The starting design is a 67-residue minibinder that lays its second and third helices against a largely hydrophobic face of its target, a bacterial protein containing a type I restriction modification DNA specificity domain.

Target: MPFEIPQNWSWCYLEDIATDDLGKTLDKVKNRGEYYPYLRSVNVRWGEISLDDLKEMRFEDKEINQYSIKKGDLLICEGGEAGRCAVWNNKENVLFQNAIHRVRFYNNINPYFYMYVLWLYNDLQILEEHSKGVTIKHLTKSSLNMIPLPLPPLREQKKIVDAFESICGNIHIIIDEL

Starting design: TLKEKLDKVFEDWEDDDPGNPILGKLVKNSVKKFFKELAEKGGDKSEEIKEYVKKLLDFIRDILKKV

Here is the predicted structure of the unmutated complex.
């Protein structure tokens, strides 16, 4: 395990706490239905999602529920900078390409907590250790599920997120005053 | 130099053990990145920067005790 955790915490894997689904494959020959905007991996930044340059592809009506991202979903890049992730916090649903993992947590598990854990793991080079490929690294579903994740009680997840965001806010205030 | 002053403050903070391994690692990582940016940009900075950094570390210590 990557580090020691309190006795009231557990180690888990992503499949224990969430579903993981990839988006639709772009295939200009085979795709059917109406054109809709969709997210690509370049739209997913660490902690934010850029909507500046959305592309469109065809989705059939019956596919819309399958490929919808909703508020609270964690979006993780499968490749490019593998592991780069952000929580979708908009009320509006959006569709997505197969270069993105849509991670939808069970119950009241905090998606921001796991966004920060993965961001930390990237900075500590833990995500790199689980990425596959020589030139272009990938985080497949199986690779993602091999990463040990800490599971604190739900109230602690929120407390950790709130405390960390408060500290980051103060760092930004100091930067702005310099 | 500013880098030396920031390194000393970071060393003192690194002896903190908050008992919450994820929050502690997140904070340490973010503060470390911030100090690196200050050192690369700042060169020799005033005692005002040292005062702001000390206030930030006191605030962080207070938050870490509550979690």
């Amino acid at each position: 395990m990557p580090f020691e955790i309190p006795q009231n915490w557990s180690w888990c894997y992503l499949e224990d706490i969430a579903t993981d689904d990839l988006g639709k494959t772009l295939d200009k020959v085979k795709n059917r239905g109406e054109y809709y905007p969709y997210l690509r991996s370049v739209n997913v930044r660490w902690g934010e999602i850029s909507l500046d340059d959305l592309k469109e592809m065809r989705f059939e009506d019956k596919e819309i529920n399958q490929y919808s991202i909703k508020k609270g979903d964690l979006l993780i890049c499968e490749g490019g900078e593998a592991g780069r992730c952000a929580v979708w916090n908009n009320k509006e649903n959006v569709l997505f390409q197969n270069a993105i993992h849509r991670v939808r947590f069970y119950n009241n598990i905090n998606p921001y907590f796991y966004m920060y854990v993965l961001w930390l793991y990237n900075d500590l080079q833990i995500l790199e250790e689980h990425s596959k490929g020589v030139t272009i690294k990938h985080l497949t579903k199986s690779s993602l599920n091999m990463i040990p994740l800490p599971l604190p009680p739900l109230r602690e997840q929120k407390k950790i997120v709130d405390a960390f965001e408060s500290i980051c806010g103060n760092i930004h205030i100091i930067i702005d005053e310099l | 130099t500013l880098k030396e002053k920031l390194d000393k403050v970071f060393e003192d903070w690194e002896d903190d053990d908050p008992g919450n391994p994820i929050l502690g690692k997140l904070v340490k990582n973010s503060v470390k990145k911030f100090f690196k940016e200050l050192a690369e940009k700042g060169g020799d900075k005033s005692e005002e920067i040292k005062e702001y950094v000390k206030k930030l570390l006191d605030f962080i210590r207070d938050i870490l005790k509550k979690v």

The binder's Pro21 and Ile22 sit among the target's Phe3, Trp9 and their neighbours, while its Leu26 lies against target Tyr116, Leu120 and Phe164. Its third helix follows the target from Ala163 to Leu178. All structures and outcomes here are computed, and none has been checked by experiment. Every edit is to the binder.

What effect does Phe59→Leu have on binding?

Result: Favourable, as predicted binding improves. In the third helix, phenylalanine touches the target's Ile167 and Asn170, while leucine keeps only Asn170. Elsewhere, binder Glu37 and Lys41 reach target Ile175 and Leu178, so the smaller side chain may let the helices settle better. This candidate becomes the running best.

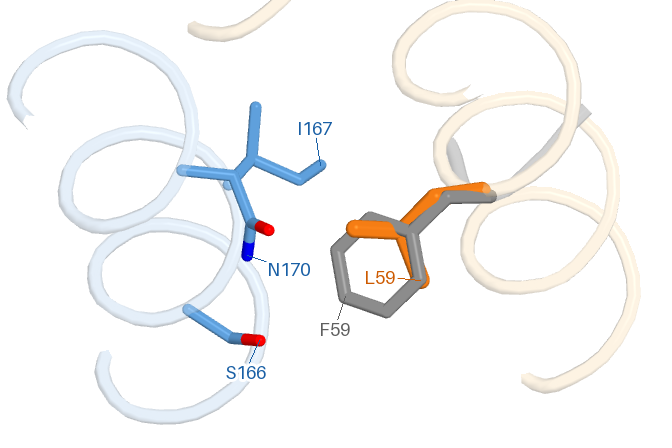
Phe59→Leu beside target Ser166, Ile167 and Asn170, with the old side chain gray, the new one orange and the target's residues blue. Here and below, any dashes link polar atoms that lie close in one sampled model; the text goes by what most predictions agree on, which may be fewer bonds.

With Leu26→Ile, Ile60→Val and Ile63→Leu, would the binder hold on more firmly?

Result: No, far less firmly, the prediction suggests. Leu26 normally meets the target's Tyr116, Leu120 and Phe164, and both isoleucines meet its Ile167. The candidate cannot be placed reliably. All the replacements are hydrophobic, so shape may matter here, though no single edit can be blamed.

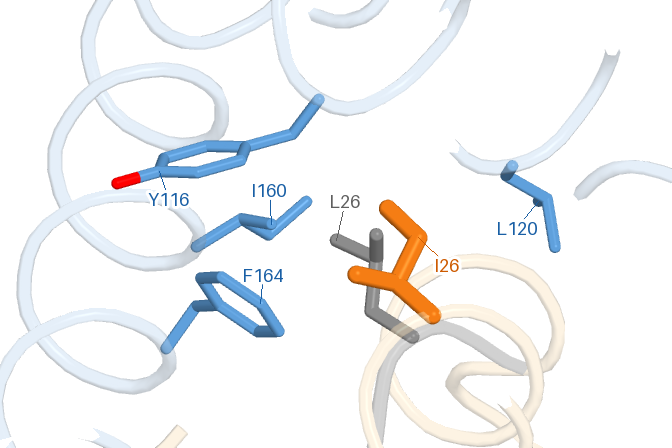
Leu26→Ile near target Tyr116, Leu120 and Phe164.

Could you check whether Ile22→Val gives the target a stronger partner?

Result: No, a much weaker one is predicted. Early in the second helix, the shorter valine keeps the target's Phe3, Trp9, Phe113 and Pro150 but misses Val117. Binder Lys41 and Ile49 also leave distant target Leu178. These changes do not clearly explain so large a drop.

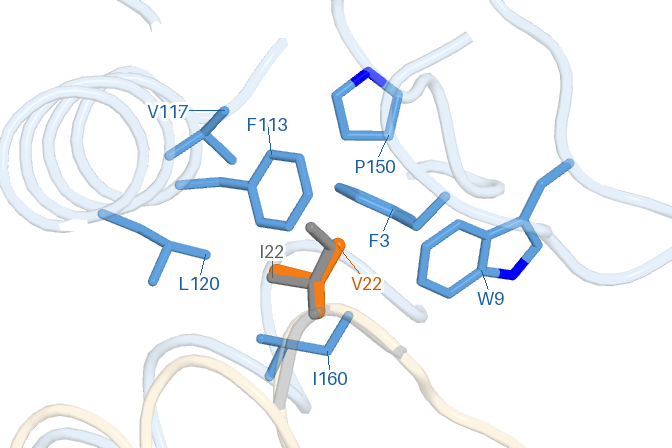
Ile22→Val among target Phe3, Trp9, Phe113, Val117 and Pro150.

How would Asn20→Ile, Ile22→Ala and Gly43→Phe change engagement with the target?

Result: They greatly weaken modelled engagement, leaving no dependable pose. In the running best, loop residue Asn20 rests on the target's Trp9 and Ile160, and Gly43 only grazes its Leu178. Alanine may underfill the pocket that Ile22 occupies, but either loop edit could also contribute.

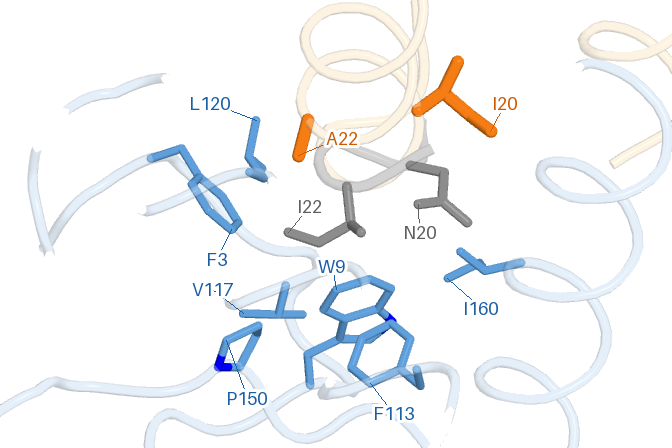
Ile22→Ala and Asn20→Ile near target Phe3, Trp9, Phe113 and Ile160.

Do Leu26→Phe, Glu37→Leu and Val53→Thr improve the fit at the interface?

Result: No, predicted binding worsens sharply. Phe26 keeps the target's Phe164 but trades Tyr116 and Leu120 for Ile167 and Cys168, and binder Ile22 loses target Phe113 and Val117. Leu37 retains target Ile175, while Thr53 gives up a marginal contact with Ile174. The ring may be too bulky for leucine's site, although its effect is not isolated.

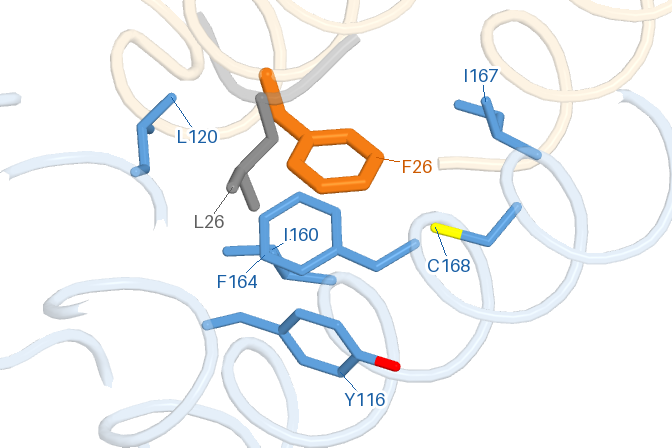
Leu26→Phe among target Tyr116, Leu120, Phe164, Ile167 and Cys168.

What is the effect of Leu26→Phe, Lys41→Arg and Leu56→Met?

Result: Strongly unfavourable for predicted binding, with no trustworthy placement. Before the edits, Lys41 touches the target's Leu178 and Leu56 its Ile171 and Ile174. A second setback involving Phe26 adds to the suspicion against it without clearing the other edits.

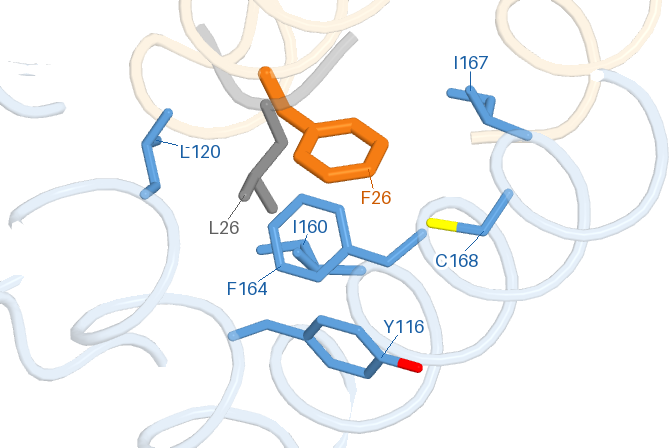
Leu26→Phe near target Tyr116, Leu120 and Phe164.

Would Leu23→Phe give the binder a firmer grip?

Result: No, the predicted grip is looser. This second-helix position keeps the target's Ile160, Ala163 and Phe164 and adds Ile167, while binder Lys66 gains a backbone hydrogen bond to target Lys159. However, binder Asn20, Pro21 and Ile22 lose target Ile160, Ile5 and Val117, respectively. The larger ring probably nudges its neighbours out of place.

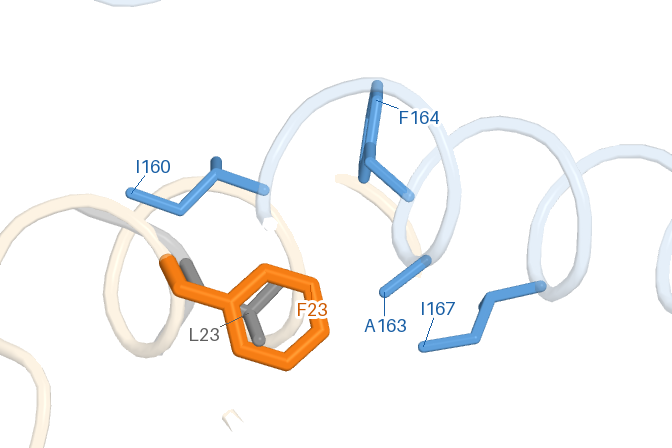
Leu23→Phe against target Ile160, Ala163, Phe164 and Ile167.

Do Asp16→Phe, Val27→Thr and Glu37→Phe make a stronger partner than the running best?

Result: Yes, a stronger partner is expected. Position 16 has no lasting target contact either way, and Thr27 touches the target's Ile167 as valine does. Phe37 replaces a charged side chain against target Ile175, plausibly a better match for that nonpolar surface. Binder Tyr52 gains a hydrogen bond to target Glu177 and takes over Leu178 from binder Leu38 and Lys41. The credit cannot be divided, and all three edits carry forward.

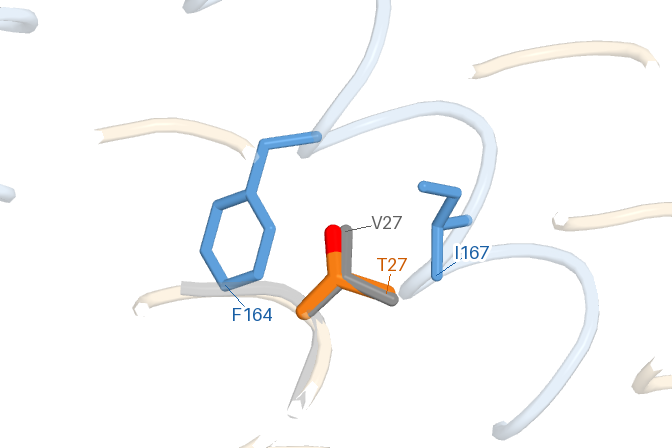
Val27→Thr beside target Phe164 and Ile167.

What do Leu2→Asn, Val9→Ile and Gly19→Pro do to engagement?

Result: They strengthen it in the prediction, though none of the new residues touches the target steadily. Positions 2 and 9 lie in the first helix, and proline may stiffen the loop where glycine brushes the target's Pro6. Binder Phe37 gains target Leu178, and Val67 gains Lys159 and Ile160. Meanwhile binder Leu23 loses target Ile160, and Tyr52 loses Ile174 and its hydrogen bond. The benefit seems indirect, and this candidate is the new running best.

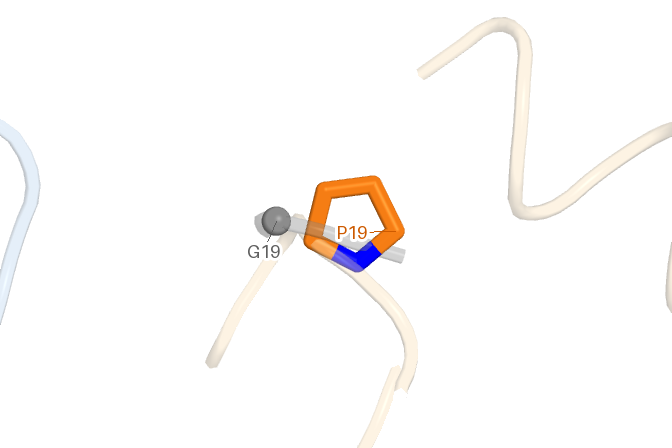
Gly19→Pro, with no target residue near enough to be drawn.

Is the interface better matched with Asp12→Glu, Asn20→Gln and Asp58→Asn?

Result: No, computed binding is far worse, and the pose is uncertain. Only Asn20 has steady contacts beforehand, with the target's Trp9 and Ile160. A longer side chain might disturb that loop, but the cause is unresolved.

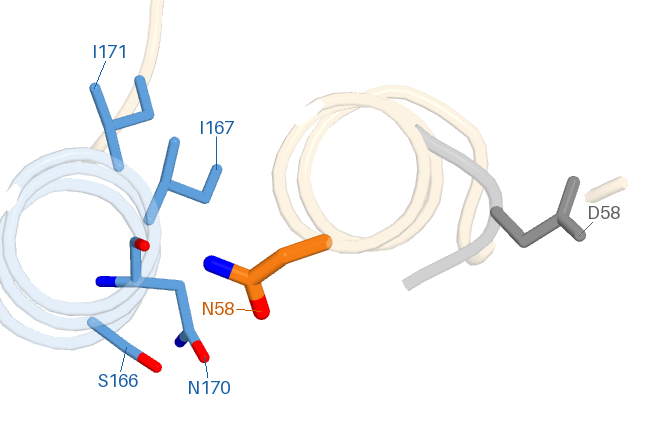
Asp58→Asn, laid onto the earlier design's pose, near target Ser166, Ile167, Asn170 and Ile171.

What effect does Ile22→Val have on the present running best?

Result: Neutral, with predicted binding about the same. Valine again misses the target's Val117, while binder Leu23 and Ile60 gain target Ile160 and Ile171. Losing Val117 therefore need not be costly, and the effect of this edit seems to depend on the rest of the binder. The running best keeps isoleucine.

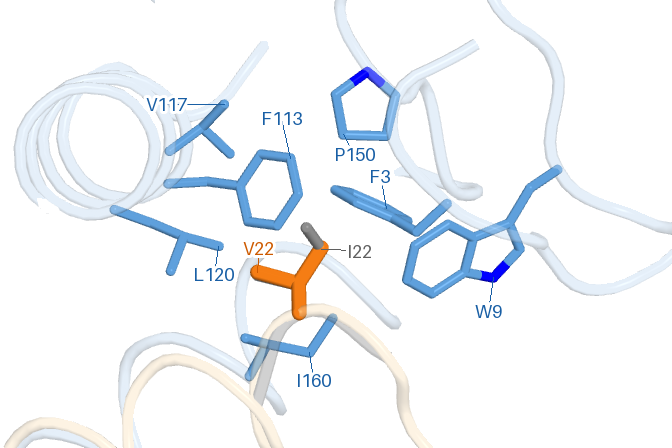
Ile22→Val beside target Phe3, Trp9, Phe113, Val117 and Pro150.

Would the binder hold more firmly with Trp13→Leu, Lys25→Met and Lys54→Glu?

Result: No, it is predicted to hold less firmly. Met25 meets the target's Phe3 and Leu120 just as lysine does, and the other positions make no regular contact. Binder Pro21 loses target Phe3 and Phe37 loses Leu178, though Tyr52 gains Ile174 and Val67 gains Ala163. Edits away from the interface may be shifting the helices.

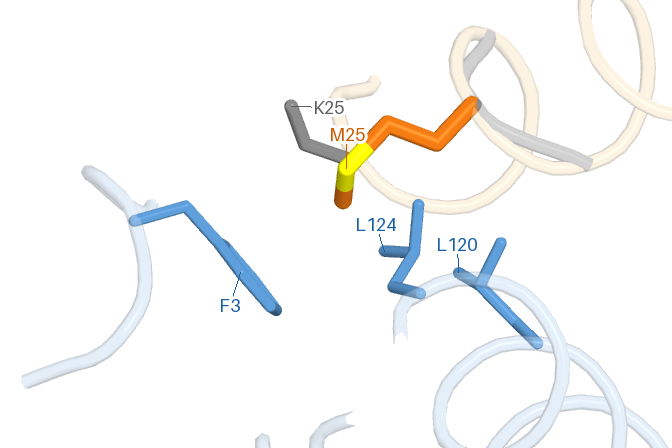
Lys25→Met near target Phe3, Leu120 and Leu124.

Is the binder a stronger partner with Lys25→Met, Phe34→Leu and Lys45→Glu?

Result: No, a roughly equivalent one is predicted, so the running best stays. Met25 keeps its contacts, and loop position 45 stays clear of the target. Leu34 retains the target's Ile171 but drops Ile174 and Ile175, with binder Tyr52 picking up Ile174, perhaps in compensation. Binder Pro21 loses target Phe3, and Asn29 its hydrogen bond to target Asp123, at little apparent net cost.

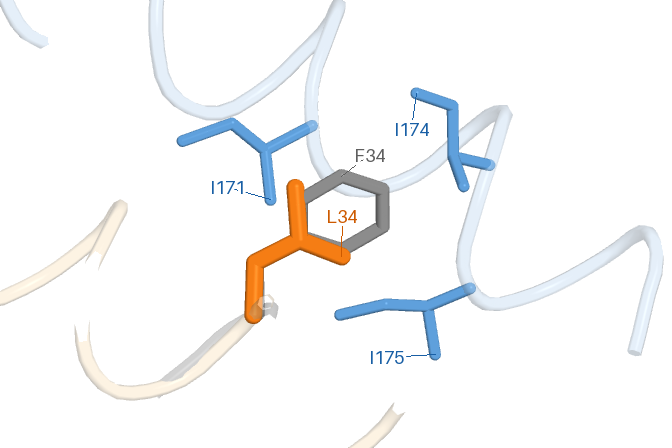
Phe34→Leu beside target Ile171, Ile174 and Ile175.

How do Asp12→Glu, Ile22→Val and Lys45→Glu alter engagement?

Result: They leave modelled engagement essentially unchanged and are not kept. Valine once more gives up only the target's Val117, and neither glutamate makes a steady contact. Since Glu12 is tolerated here, the earlier setback involving it more likely stems from Asn20→Gln or Asp58→Asn.

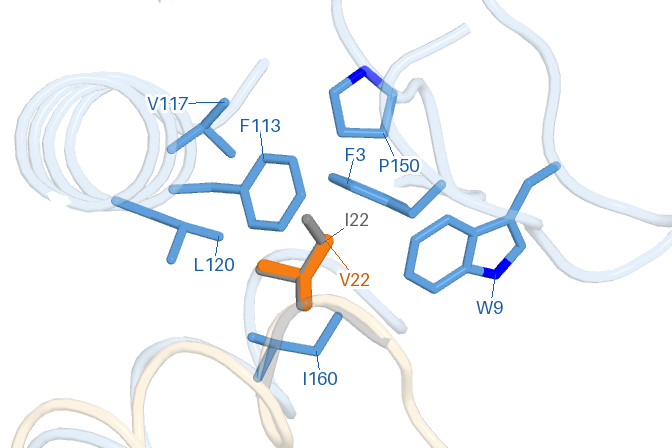
Ile22→Val amid target Phe3, Trp9, Phe113, Val117 and Pro150.

Do Leu26→Lys, Leu38→Gln and Ile63→Ala improve complementarity?

Result: No, predicted binding falls steeply, and no reliable pose emerges. Leu38 only skims the target's Leu178, but Lys26 would bring a charge to its Tyr116, Leu120 and Phe164, and Ala63 would offer less cover for its Ala163 and Ile167. Either change could plausibly undermine the hydrophobic interface.

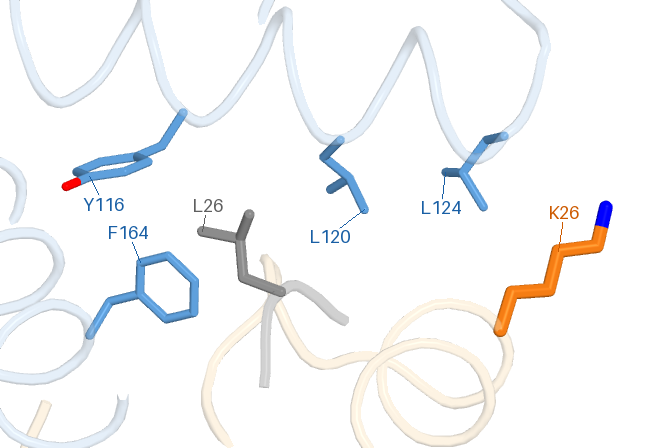
Leu26→Lys, laid onto the earlier design's pose, near target Tyr116, Leu120 and Phe164.

The best design overall carries Leu2→Asn, Val9→Ile, Asp16→Phe, Gly19→Pro, Val27→Thr, Glu37→Phe and Phe59→Leu. It is predicted to bind far better than the start, with a confidently modelled interface.

Final design: TNKEKLDKIFEDWEDFDPPNPILGKLTKNSVKKFFKFLAEKGGDKSEEIKEYVKKLLDLIRDILKKV

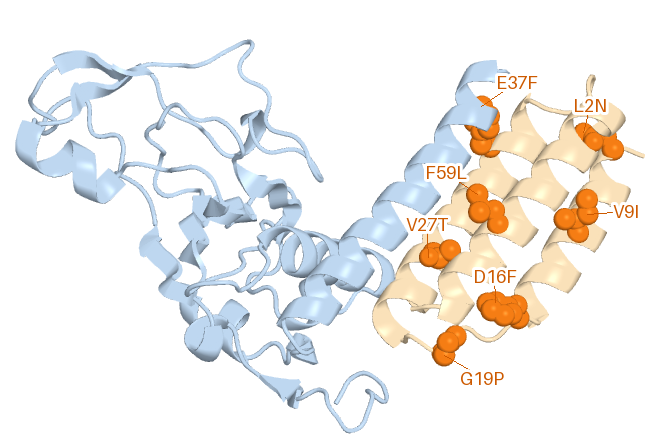
The final complex, with the target pale blue, the binder pale orange and side chains that differ from the start as orange spheres.

For this target, the predictions favor hydrophobic side chains of well-matched size. Binder Pro21 and Ile22 cover the target's Phe3 and Trp9 patch, with valine tolerated at 22 only in the later design. Leucines suit binder positions 23 and 26 around target Phe164, and isoleucines at 60 and 63 cover target Ile167. Binder Phe34, Phe37, Ile49 and Leu56 line the target's Ile171 to Leu178 stretch, though leucine can serve at 34. Leucine is preferred to phenylalanine at 59, and binder Asn29 and Lys33 supply a hydrogen bond and a salt bridge to target Asp123.

The predictions argue against phenylalanine at 23. They also suggest leaving Asn20, Leu26 and Ile63 alone, since every candidate altering them fares far worse, although always with other edits alongside.